The target is a thioesterase domain-containing protein from the bacterium Bernardetia; thioesterases are enzymes that cut thioester bonds. The binder is a minibinder of 64 residues. All the structures and outcomes here come from computer prediction; none has been measured in a laboratory.

Target sequence: MNPILAMMKSQEGKKMGAMNPPLSAWLDGRLISASEGELEMEYQVREEMTNPVAILHGGVHAAIMDDLIGMSCFSLALPQVYLSINLTVDFLGQAKVGDKIIAKTILVRKGKTIINFSAEIHHAETGKLISRATSNLVNSGMQSAWAKEEE

Starting binder sequence: MVELTPRQKRLLRRMQRKALLLRGFKPEGILEMFRFFLKDEGVTDPETVKSQEEALEKWIKENL

A model of the two together, with the target as the first chain:
């Protein structure tokens, strides 16, 4: 088990915001489960996340799934940085202020050049699918924090 | 803080370089990741772990 996945597993059940970059901290998700490239995170819909008709903003659906896909890629502890080149989102249902929602990622394919993820958001109480996404991440060639070091 | 051995100083410099690449995380997040990195490197002695974490935390506050 790589040390990043080990750290993530140690955080299961906890909110991640105190450690995470600003966007992830603003989303303020609670990690339900972590496995290699596959995360499950609970979020609560807040007033500042809603559109003018008081439902979860489409941009926030996208931010949640993109951010969780990035964390899922990070859990692989790869030696190079992968960058998103697309995010395709289907908005299928609604969530309101106070609702809890659960986002899940699936590692669809891990290639040497491209990694493909999918994600879904479900309403926590009803289990209803409210959005889904697919994304390709491309190997940028940049060294990550987990690249082999020269002395 | 107890003075680090030459090997321990080399490890600290490695962590400092990694911390630069992780500067988007909050300091507590960087430190938490490195607790697991130290374990993965076989560093488990409590006094050594404490010294490494304190030295890294100080460096983060001063440089990031």
């Amino acid at each position: 088990m790589n040390p990043i996945l080990a750290m993530m597993k140690s955080q299961e059940g906890k909110k991640m915001g105190a450690m995470n970059p600003p966007l992830s901290a603003w989303l303020d998700g609670r990690l339900i489960s972590a496995s290699e490239g596959e995360l499950e995170m609970e979020y609560q819909v807040r007033e500042e996340m809603t559109n003018p008709v008081a439902i979860l903003h489409g941009g926030v659906h996208a931010a949640i799934m993109d951010d969780l896909i990035g964390m899922s890629c990070f859990s692989l502890a790869l030696p190079q940085v992968y960058l998103s080149i697309n995010l395709t989102v289907d908005f299928l249902g609604q969530a309101k202020v106070g609702d809890k929602i659960i986002a899940k990622t699936i590692l669809v394919r891990k290639g040497k050049t491209i990694i493909n993820f999918s994600a879904e958001i479900h309403h926590a109480e009803t289990g209803k699918l409210i959005s889904r996404a697919t994304s390709n991440l491309v190997n940028s060639g940049m060294q990550s924090a987990w690249a082999k070091e020269e002395e | 803080m107890v003075e680090l051995t030459p090997r321990q100083k080399r490890l600290l410099r490695r962590m400092q370089r990694k911390a630069l690449l992780l500067r988007g995380f909050k300091p507590e997040g960087i430190l938490e990741m490195f607790r697991f990195f130290l374990k993965d490197e076989g560093v488990t002695d409590p006094e050594t772990v404490k010294s490494q974490e304190e030295a890294l935390e100080k460096w983060i506050k001063e440089n990031l």

The site on the target is mostly greasy. Pro3, Ile4, Ala6, Met7 and Ser10 lie along one helix, with Ala18 and Met19 on another, and Pro21, Pro22 and Phe74 nearby. Close to the target's C-terminal end come Ala145, Trp146 and the negatively charged Glu149. The binder meets this surface with helix 1, the loop after it and helix 2. Each step below changes the baseline, meaning the best design so far.

Tell me if E28K/E41Q compromises binding. Both positions are on binder helix 2. Glu28 lies at the margin, just reaching target Ala18 and Met19, while Glu41 has no steady contact.

Prediction: Yes, binding is compromised, and severely. The model no longer settles on a placement for the binder, so there are no new contacts to read. The pair doesn't show which replacement matters, and the old contacts don't explain so large a loss. The baseline stays.

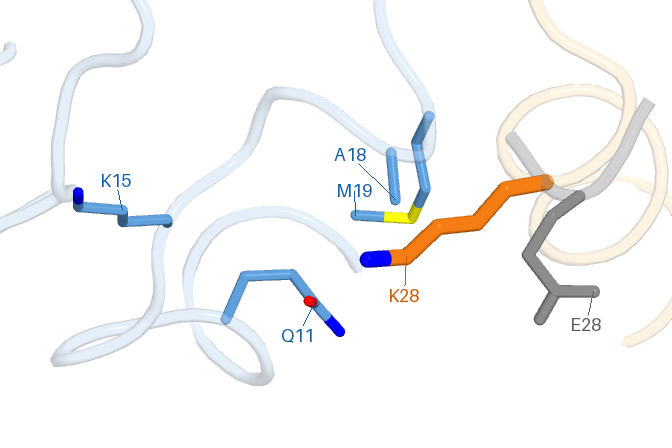
Binder E28K, old side chain gray and new one orange, laid onto the earlier pose near target Gln11, Lys15, Ala18 and Met19 in blue. These views use one predicted model apiece and draw its polar contacts as dashes; some don't hold up in repeat predictions, and the text doesn't count them.

Does F36N confer improved recognition of the target? Phe36, on helix 2, packs against target Pro3, Ala6, Met7 and Ser10.

Prediction: No, recognition becomes far worse, and the binder loses its defined placement. A likely reason is that asparagine is smaller and polar, a poor substitute for an aromatic ring on a mostly nonpolar patch. The baseline keeps Phe36.

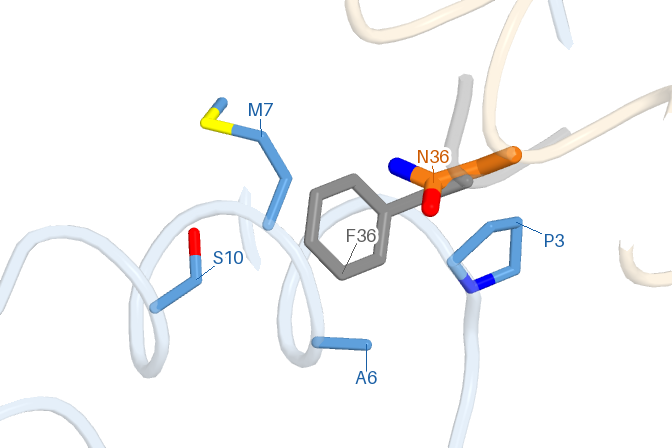
Binder F36N laid onto the earlier pose, with target Pro3, Ala6, Met7 and Ser10.

Is the E28K variant going to bind the target worse? This time the replacement of Glu28, at the edge of target Ala18 and Met19, comes alone.

Prediction: Yes, much worse. Again no reliable placement emerges. So E28K is enough to spoil this baseline without E41Q, though Glu28's slight contacts don't say why. The baseline is unchanged.

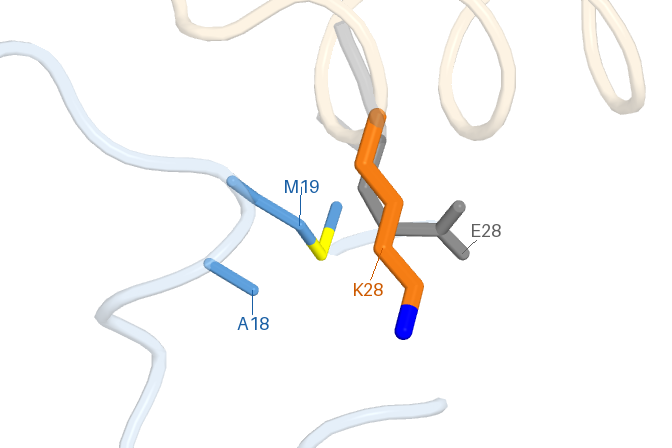
Binder E28K beside target Ala18 and Met19.

Weaker or stronger: the binder with K18R/E28F? Lys18, on helix 1, packs on target Ala145, uses its side chain to hydrogen-bond that residue's backbone, and forms a salt bridge with Glu149. Glu28 is still the marginal neighbor of Ala18 and Met19.

Prediction: Much weaker, with no dependable pose. Arginine keeps the positive charge, so charge alone doesn't account for the loss, and the two replacements can't be separated. Neither is kept.

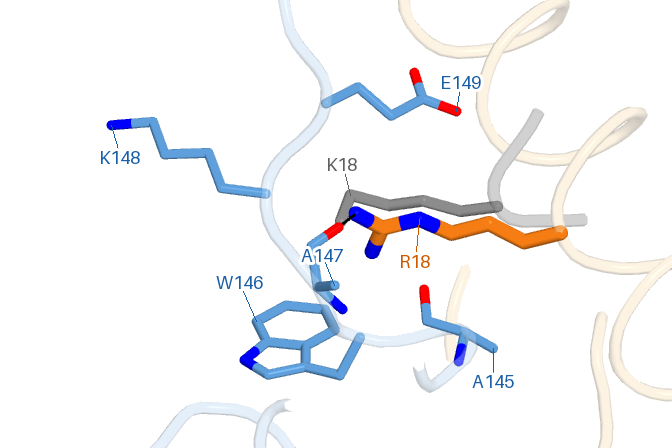
Binder K18R near target Ala145, Trp146, Ala147, Lys148 and Glu149.

Does E53L improve complementarity at the interface with the target? Glu53 is on helix 3 and has no steady contact with the target.

Prediction: Yes, binding improves. Leu53 doesn't touch the target either, but binder Met33 now packs on target Trp146. The effect is presumably indirect, perhaps through the binder's own fold, though the contacts can't confirm that. E53L joins the baseline.

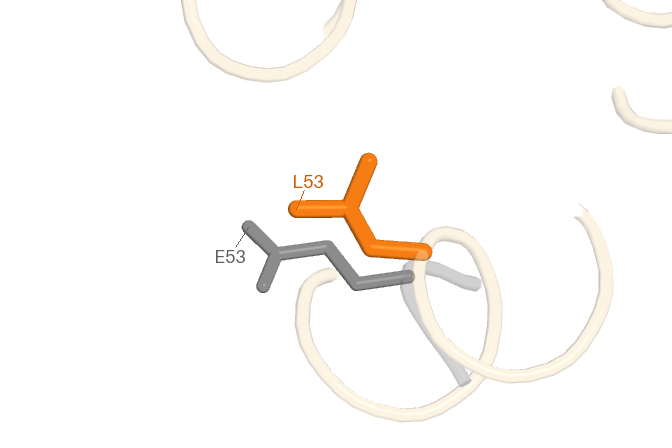
Binder E53L, with no target residue close enough to be drawn.

Tell me if F36M compromises binding. Phe36 still covers target Pro3, Ala6, Met7 and Ser10, and methionine is also nonpolar.

Prediction: Yes, binding is badly compromised, and the pose is lost. Since methionine is greasy too, the likely shortfall is the flat, aromatic bulk of phenylalanine. Phe36 remains.

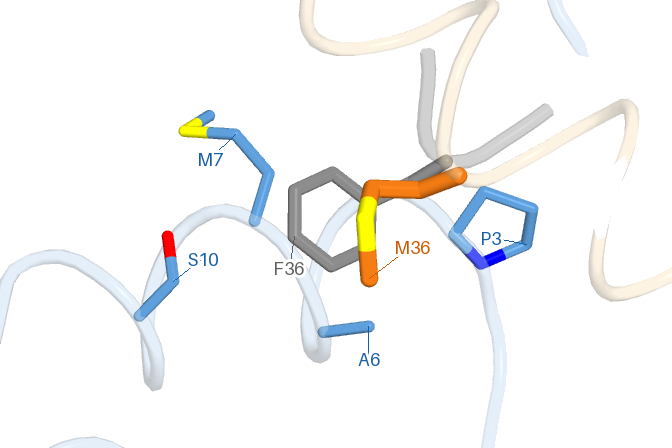
Binder F36M with target Pro3, Ala6, Met7 and Ser10.

Does Q8E/E28K confer improved recognition of the target? Gln8, on helix 1, has no steady target contact, and Glu28 just grazes Ala18 and Met19.

Prediction: Yes, recognition improves. Glu8 still touches nothing on the target, but Lys28 now packs on Met19, plausibly through the long carbon chain of lysine. E28K failed alone before E53L was present; whether Q8E, the newer baseline or both make the difference is unresolved. Both replacements are carried forward.

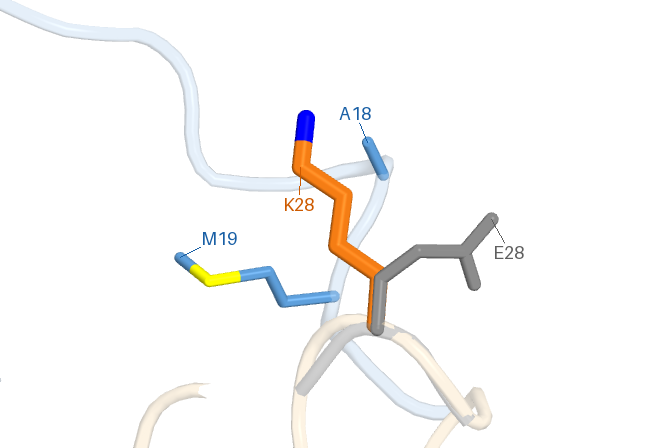
Binder E28K beside target Ala18 and Met19.

Is the L22I/L64I variant going to bind the target worse? Leu22, on helix 1, packs on target Phe74, Ala145 and Trp146. Leu64, at the binder's end, has no steady contact.

Prediction: No, about equally. Ile22 keeps Phe74 and Trp146 but gives up Ala145, while binder Met33 gains packing on Met7. Isoleucine is as greasy as leucine and similar in size, which probably explains the small effect. The baseline keeps both leucines.

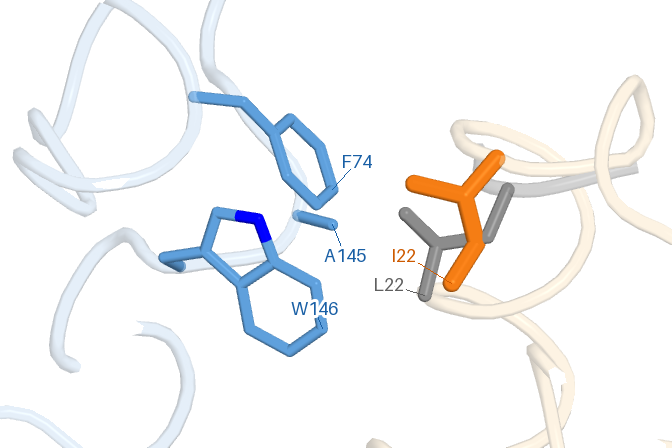
Binder L22I with target Phe74, Ala145 and Trp146.

Weaker or stronger: the binder with F25R/F37R? Phe25, in the loop after helix 1, packs on target Pro21 and Phe74. Phe37, on helix 2, lightly meets Pro3.

Prediction: Far weaker, with no trustworthy placement. Two charged side chains replace two aromatic ones, a likely poor match for these nonpolar neighbors, but the step can't divide the blame. Both phenylalanines stay.

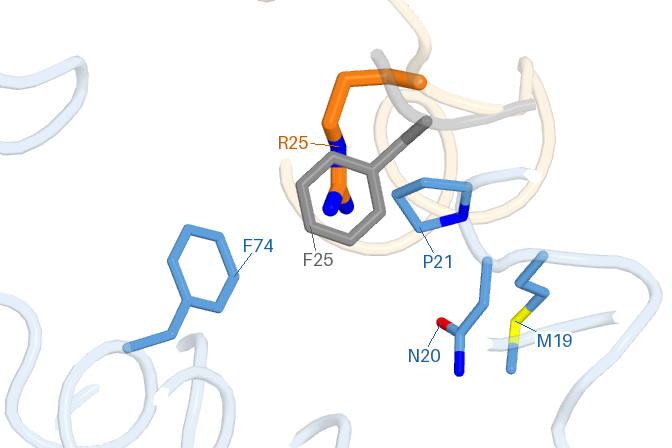
Binder F25R laid onto the earlier pose, near target Met19, Asn20, Pro21 and Phe74.

Does R14E improve complementarity at the interface with the target? Arg14, on helix 1, forms a salt bridge with target Glu149.

Prediction: No, binding worsens greatly, and no stable pose is found. The inference is simple: a negative side chain now faces a negative target residue, so attraction gives way to repulsion. Arg14 is retained.

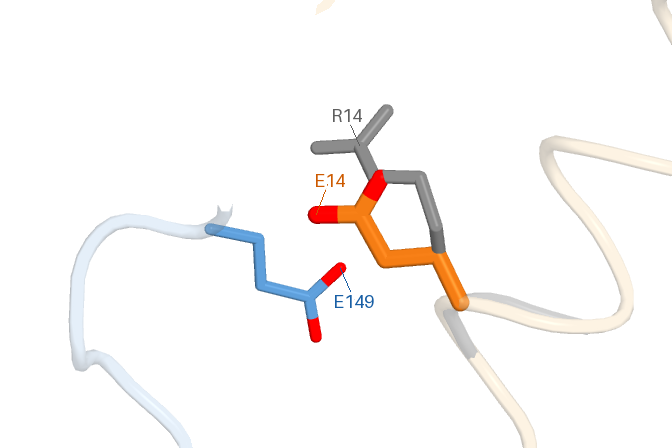
Binder R14E laid onto the earlier pose, with target Glu149.

Tell me if L22K compromises binding. Leu22 packs on target Phe74, Ala145 and Trp146.

Prediction: Yes, drastically, and the placement dissolves. Unlike isoleucine at this position, lysine brings a charge to a greasy cluster, which is probably the problem. Leu22 stays in the baseline.

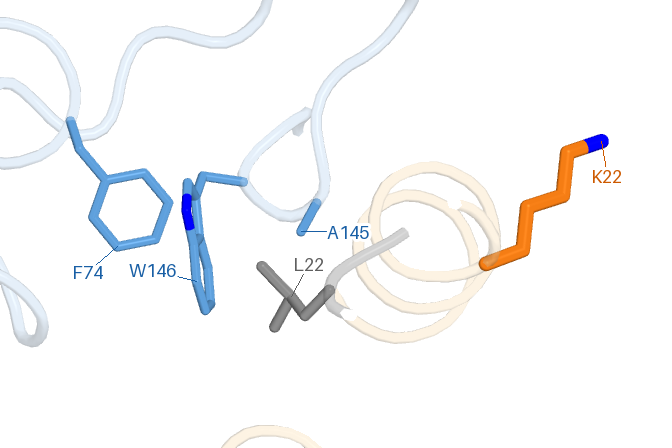
Binder L22K laid onto the earlier pose, near target Phe74, Ala145 and Trp146.

Does G24R confer improved recognition of the target? Gly24, in the loop, has only fleeting contact with target Pro21 and Pro22.

Prediction: No; recognition is essentially unaffected. Arg24 does pack on both prolines, as its longer side chain allows, yet the added contact brings no clear gain. The baseline keeps glycine.

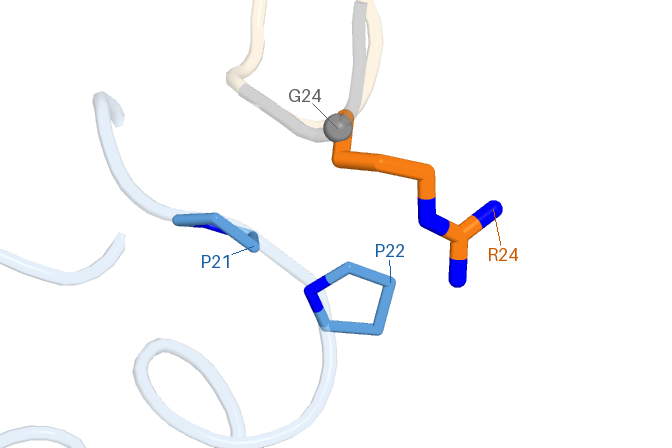
Binder G24R with target Pro21 and Pro22.

Is the F34W variant going to bind the target worse? Phe34, on helix 2, sits at the fringe of target Trp146.

Prediction: Yes, much worse. Trp34 has no steady target contact, although binder Phe37 now packs on Pro3. The larger ring may fit poorly where Phe34 sits, but the modest contact changes don't explain the size of the drop. Phe34 is kept.

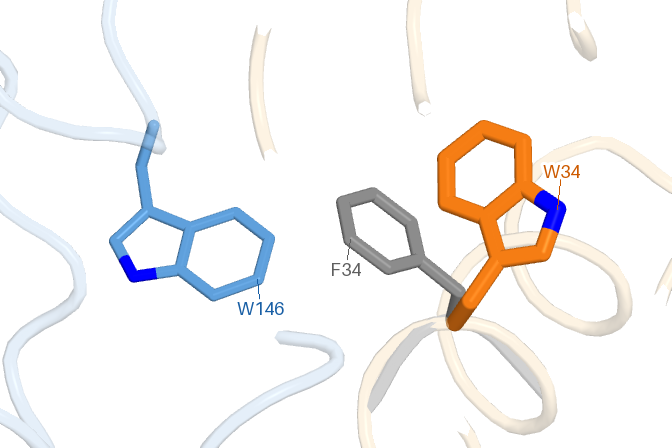
Binder F34W near target Trp146.

Weaker or stronger: the binder with K26R/E32D? Lys26, in the loop, packs on target Ala18 and Met19, hydrogen-bonds through its side chain to the backbone of Gly17, and shares a backbone-to-backbone hydrogen bond with Met19. Glu32, on helix 2, packs on Met7 and Met19.

Prediction: Much weaker. Arg26 keeps both hydrogen bonds but no longer packs on Met19; Asp32 keeps Met19 but loses Met7, perhaps because it is shorter. Arg17's salt bridge with Glu149 and Lys28's packing on Met19 also vanish. The two replacements share the result, and neither is adopted.

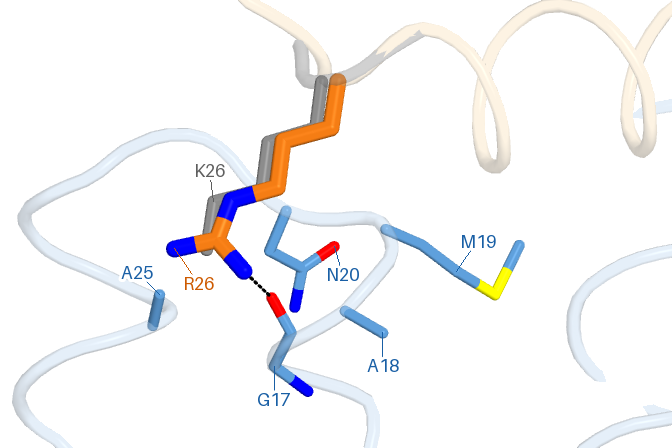
Binder K26R near target Gly17, Ala18, Met19, Asn20 and Ala25.

Does F36M improve complementarity at the interface with the target? The replacement returns on a newer baseline, where Phe36 still packs on Pro3, Ala6, Met7 and Ser10.

Prediction: No, binding is again far worse. This time there is a pose to inspect: Met36 holds Pro3, Ala6 and Met7 but drops Ser10, and binder Met33 gains Met7. Losing the aromatic ring remains the likeliest cause. Phe36 stays.

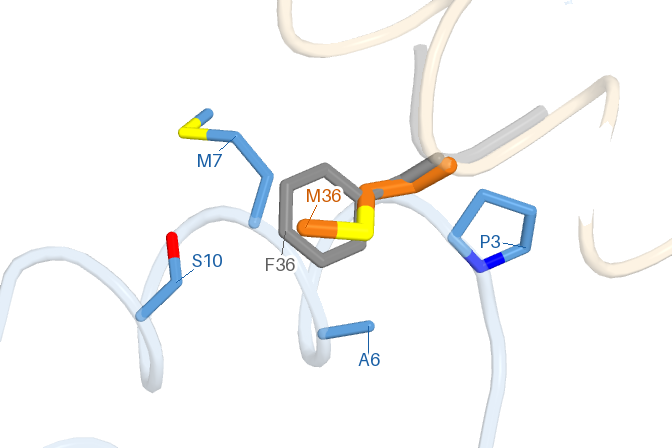
Binder F36M with target Pro3, Ala6, Met7 and Ser10.

Tell me if F37W compromises binding. Phe37, on helix 2, makes slight contact with target Pro3.

Prediction: It doesn't; it strengthens it. Trp37 packs on target Trp146, while Arg17's salt bridge with Glu149 disappears. The larger aromatic surface plausibly outweighs that loss. F37W enters the baseline.

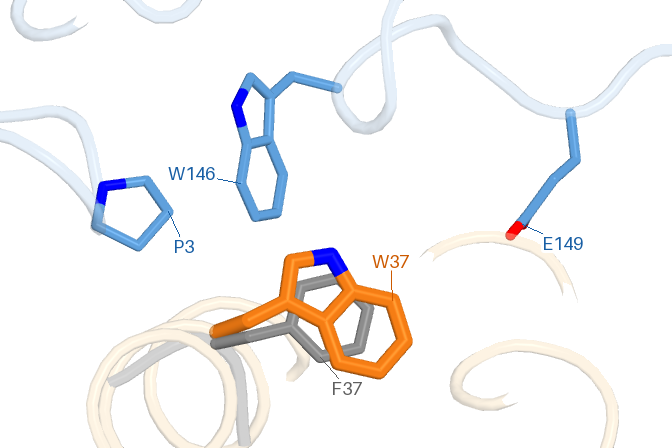
Binder F37W with target Pro3, Trp146 and Glu149.

Does F34W confer improved recognition of the target? Phe34 is still a marginal neighbor of Trp146, but the baseline now has Trp37.

Prediction: No, recognition is much worse. Trp34 again finds no steady target contact, even as Arg17 regains its salt bridge with Glu149. Poor accommodation of the bigger ring is possible, but the contacts don't settle it. Phe34 remains.

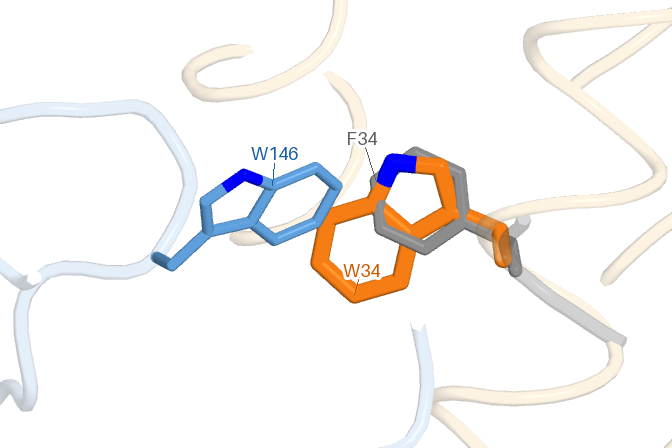
Binder F34W near target Trp146.

Is the G24M variant going to bind the target worse? Gly24 brushes target Pro21 and Pro22.

Prediction: No, about equally. Met24 packs on Pro21, as a longer nonpolar side chain can, but the extra contact again changes little. Glycine stays.

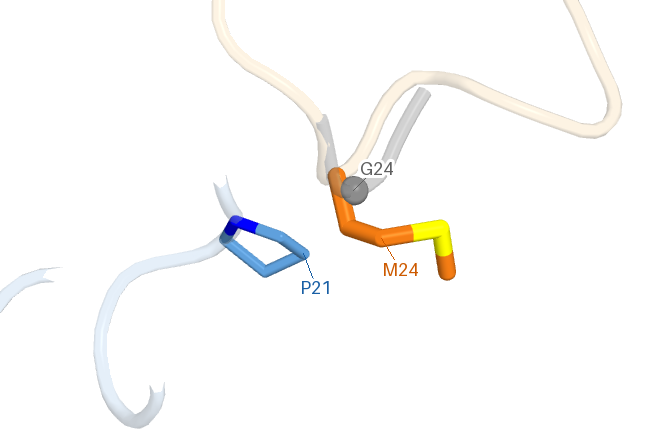
Binder G24M with target Pro21.

Weaker or stronger: the binder with L21K/G24A? Leu21, on helix 1, packs on target Ala145, and Gly24 is the same light neighbor of Pro21 and Pro22.

Prediction: Neither. Lys21 still packs on Ala145, probably using its carbon chain, Ala24 packs on Pro21, and binder Phe34 gains packing on Trp146. The baseline stands.

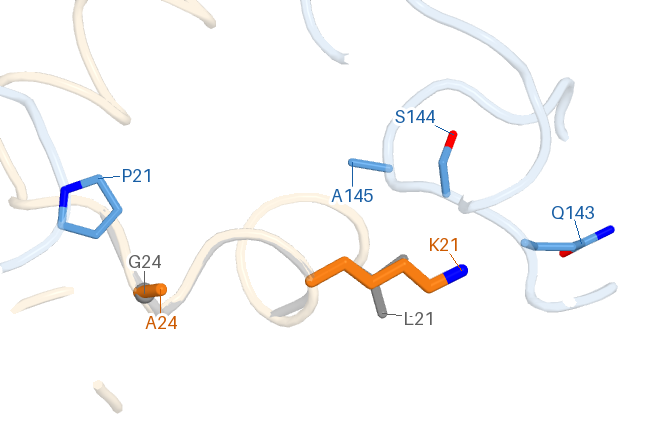
Binder L21K/G24A with target Pro21, Gln143, Ser144 and Ala145.

The best design overall is therefore the baseline carrying Q8E/E28K/F37W/E53L, predicted to bind far better than the starting binder.

Final binder sequence: MVELTPREKRLLRRMQRKALLLRGFKPKGILEMFRFWLKDEGVTDPETVKSQLEALEKWIKENL

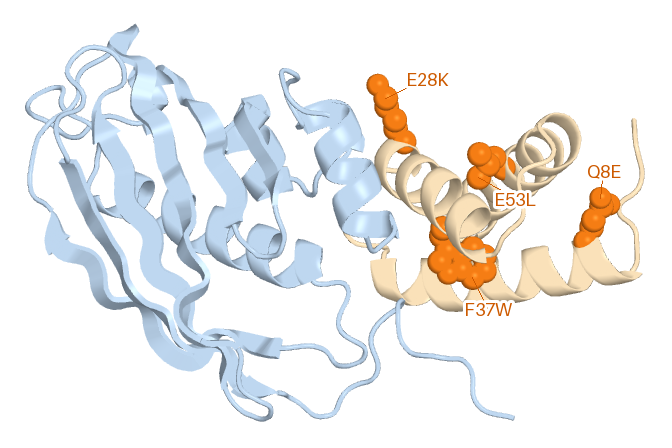
The whole final complex, target pale blue and binder pale orange, with the side chains that differ from the start as orange spheres.

What does this target want from a binder? The predictions favor an aromatic Phe36 over the Pro3, Ala6, Met7 and Ser10 patch; neither asparagine nor methionine replaces it. They favor a greasy, branched residue at position 22 against Phe74 and Trp146, where leucine and isoleucine serve and lysine does not. Position 14 needs a positive charge facing Glu149, not a negative one. Position 37 favors tryptophan, which reaches Trp146, while position 34 favors phenylalanine over tryptophan.

Other lessons are less certain. Lys28 is favored only in the later baseline and alongside Q8E. Phe25, Lys18, Lys26 and Glu32 make good contacts, but each was changed only together with another residue, so keeping them is the cautious choice. Position 24 tolerates several side chains without clear benefit, and position 21 appears to accept lysine. Avoid putting charge into the greasy cluster, and don't judge a replacement by contacts alone: E53L is predicted to help without touching the target.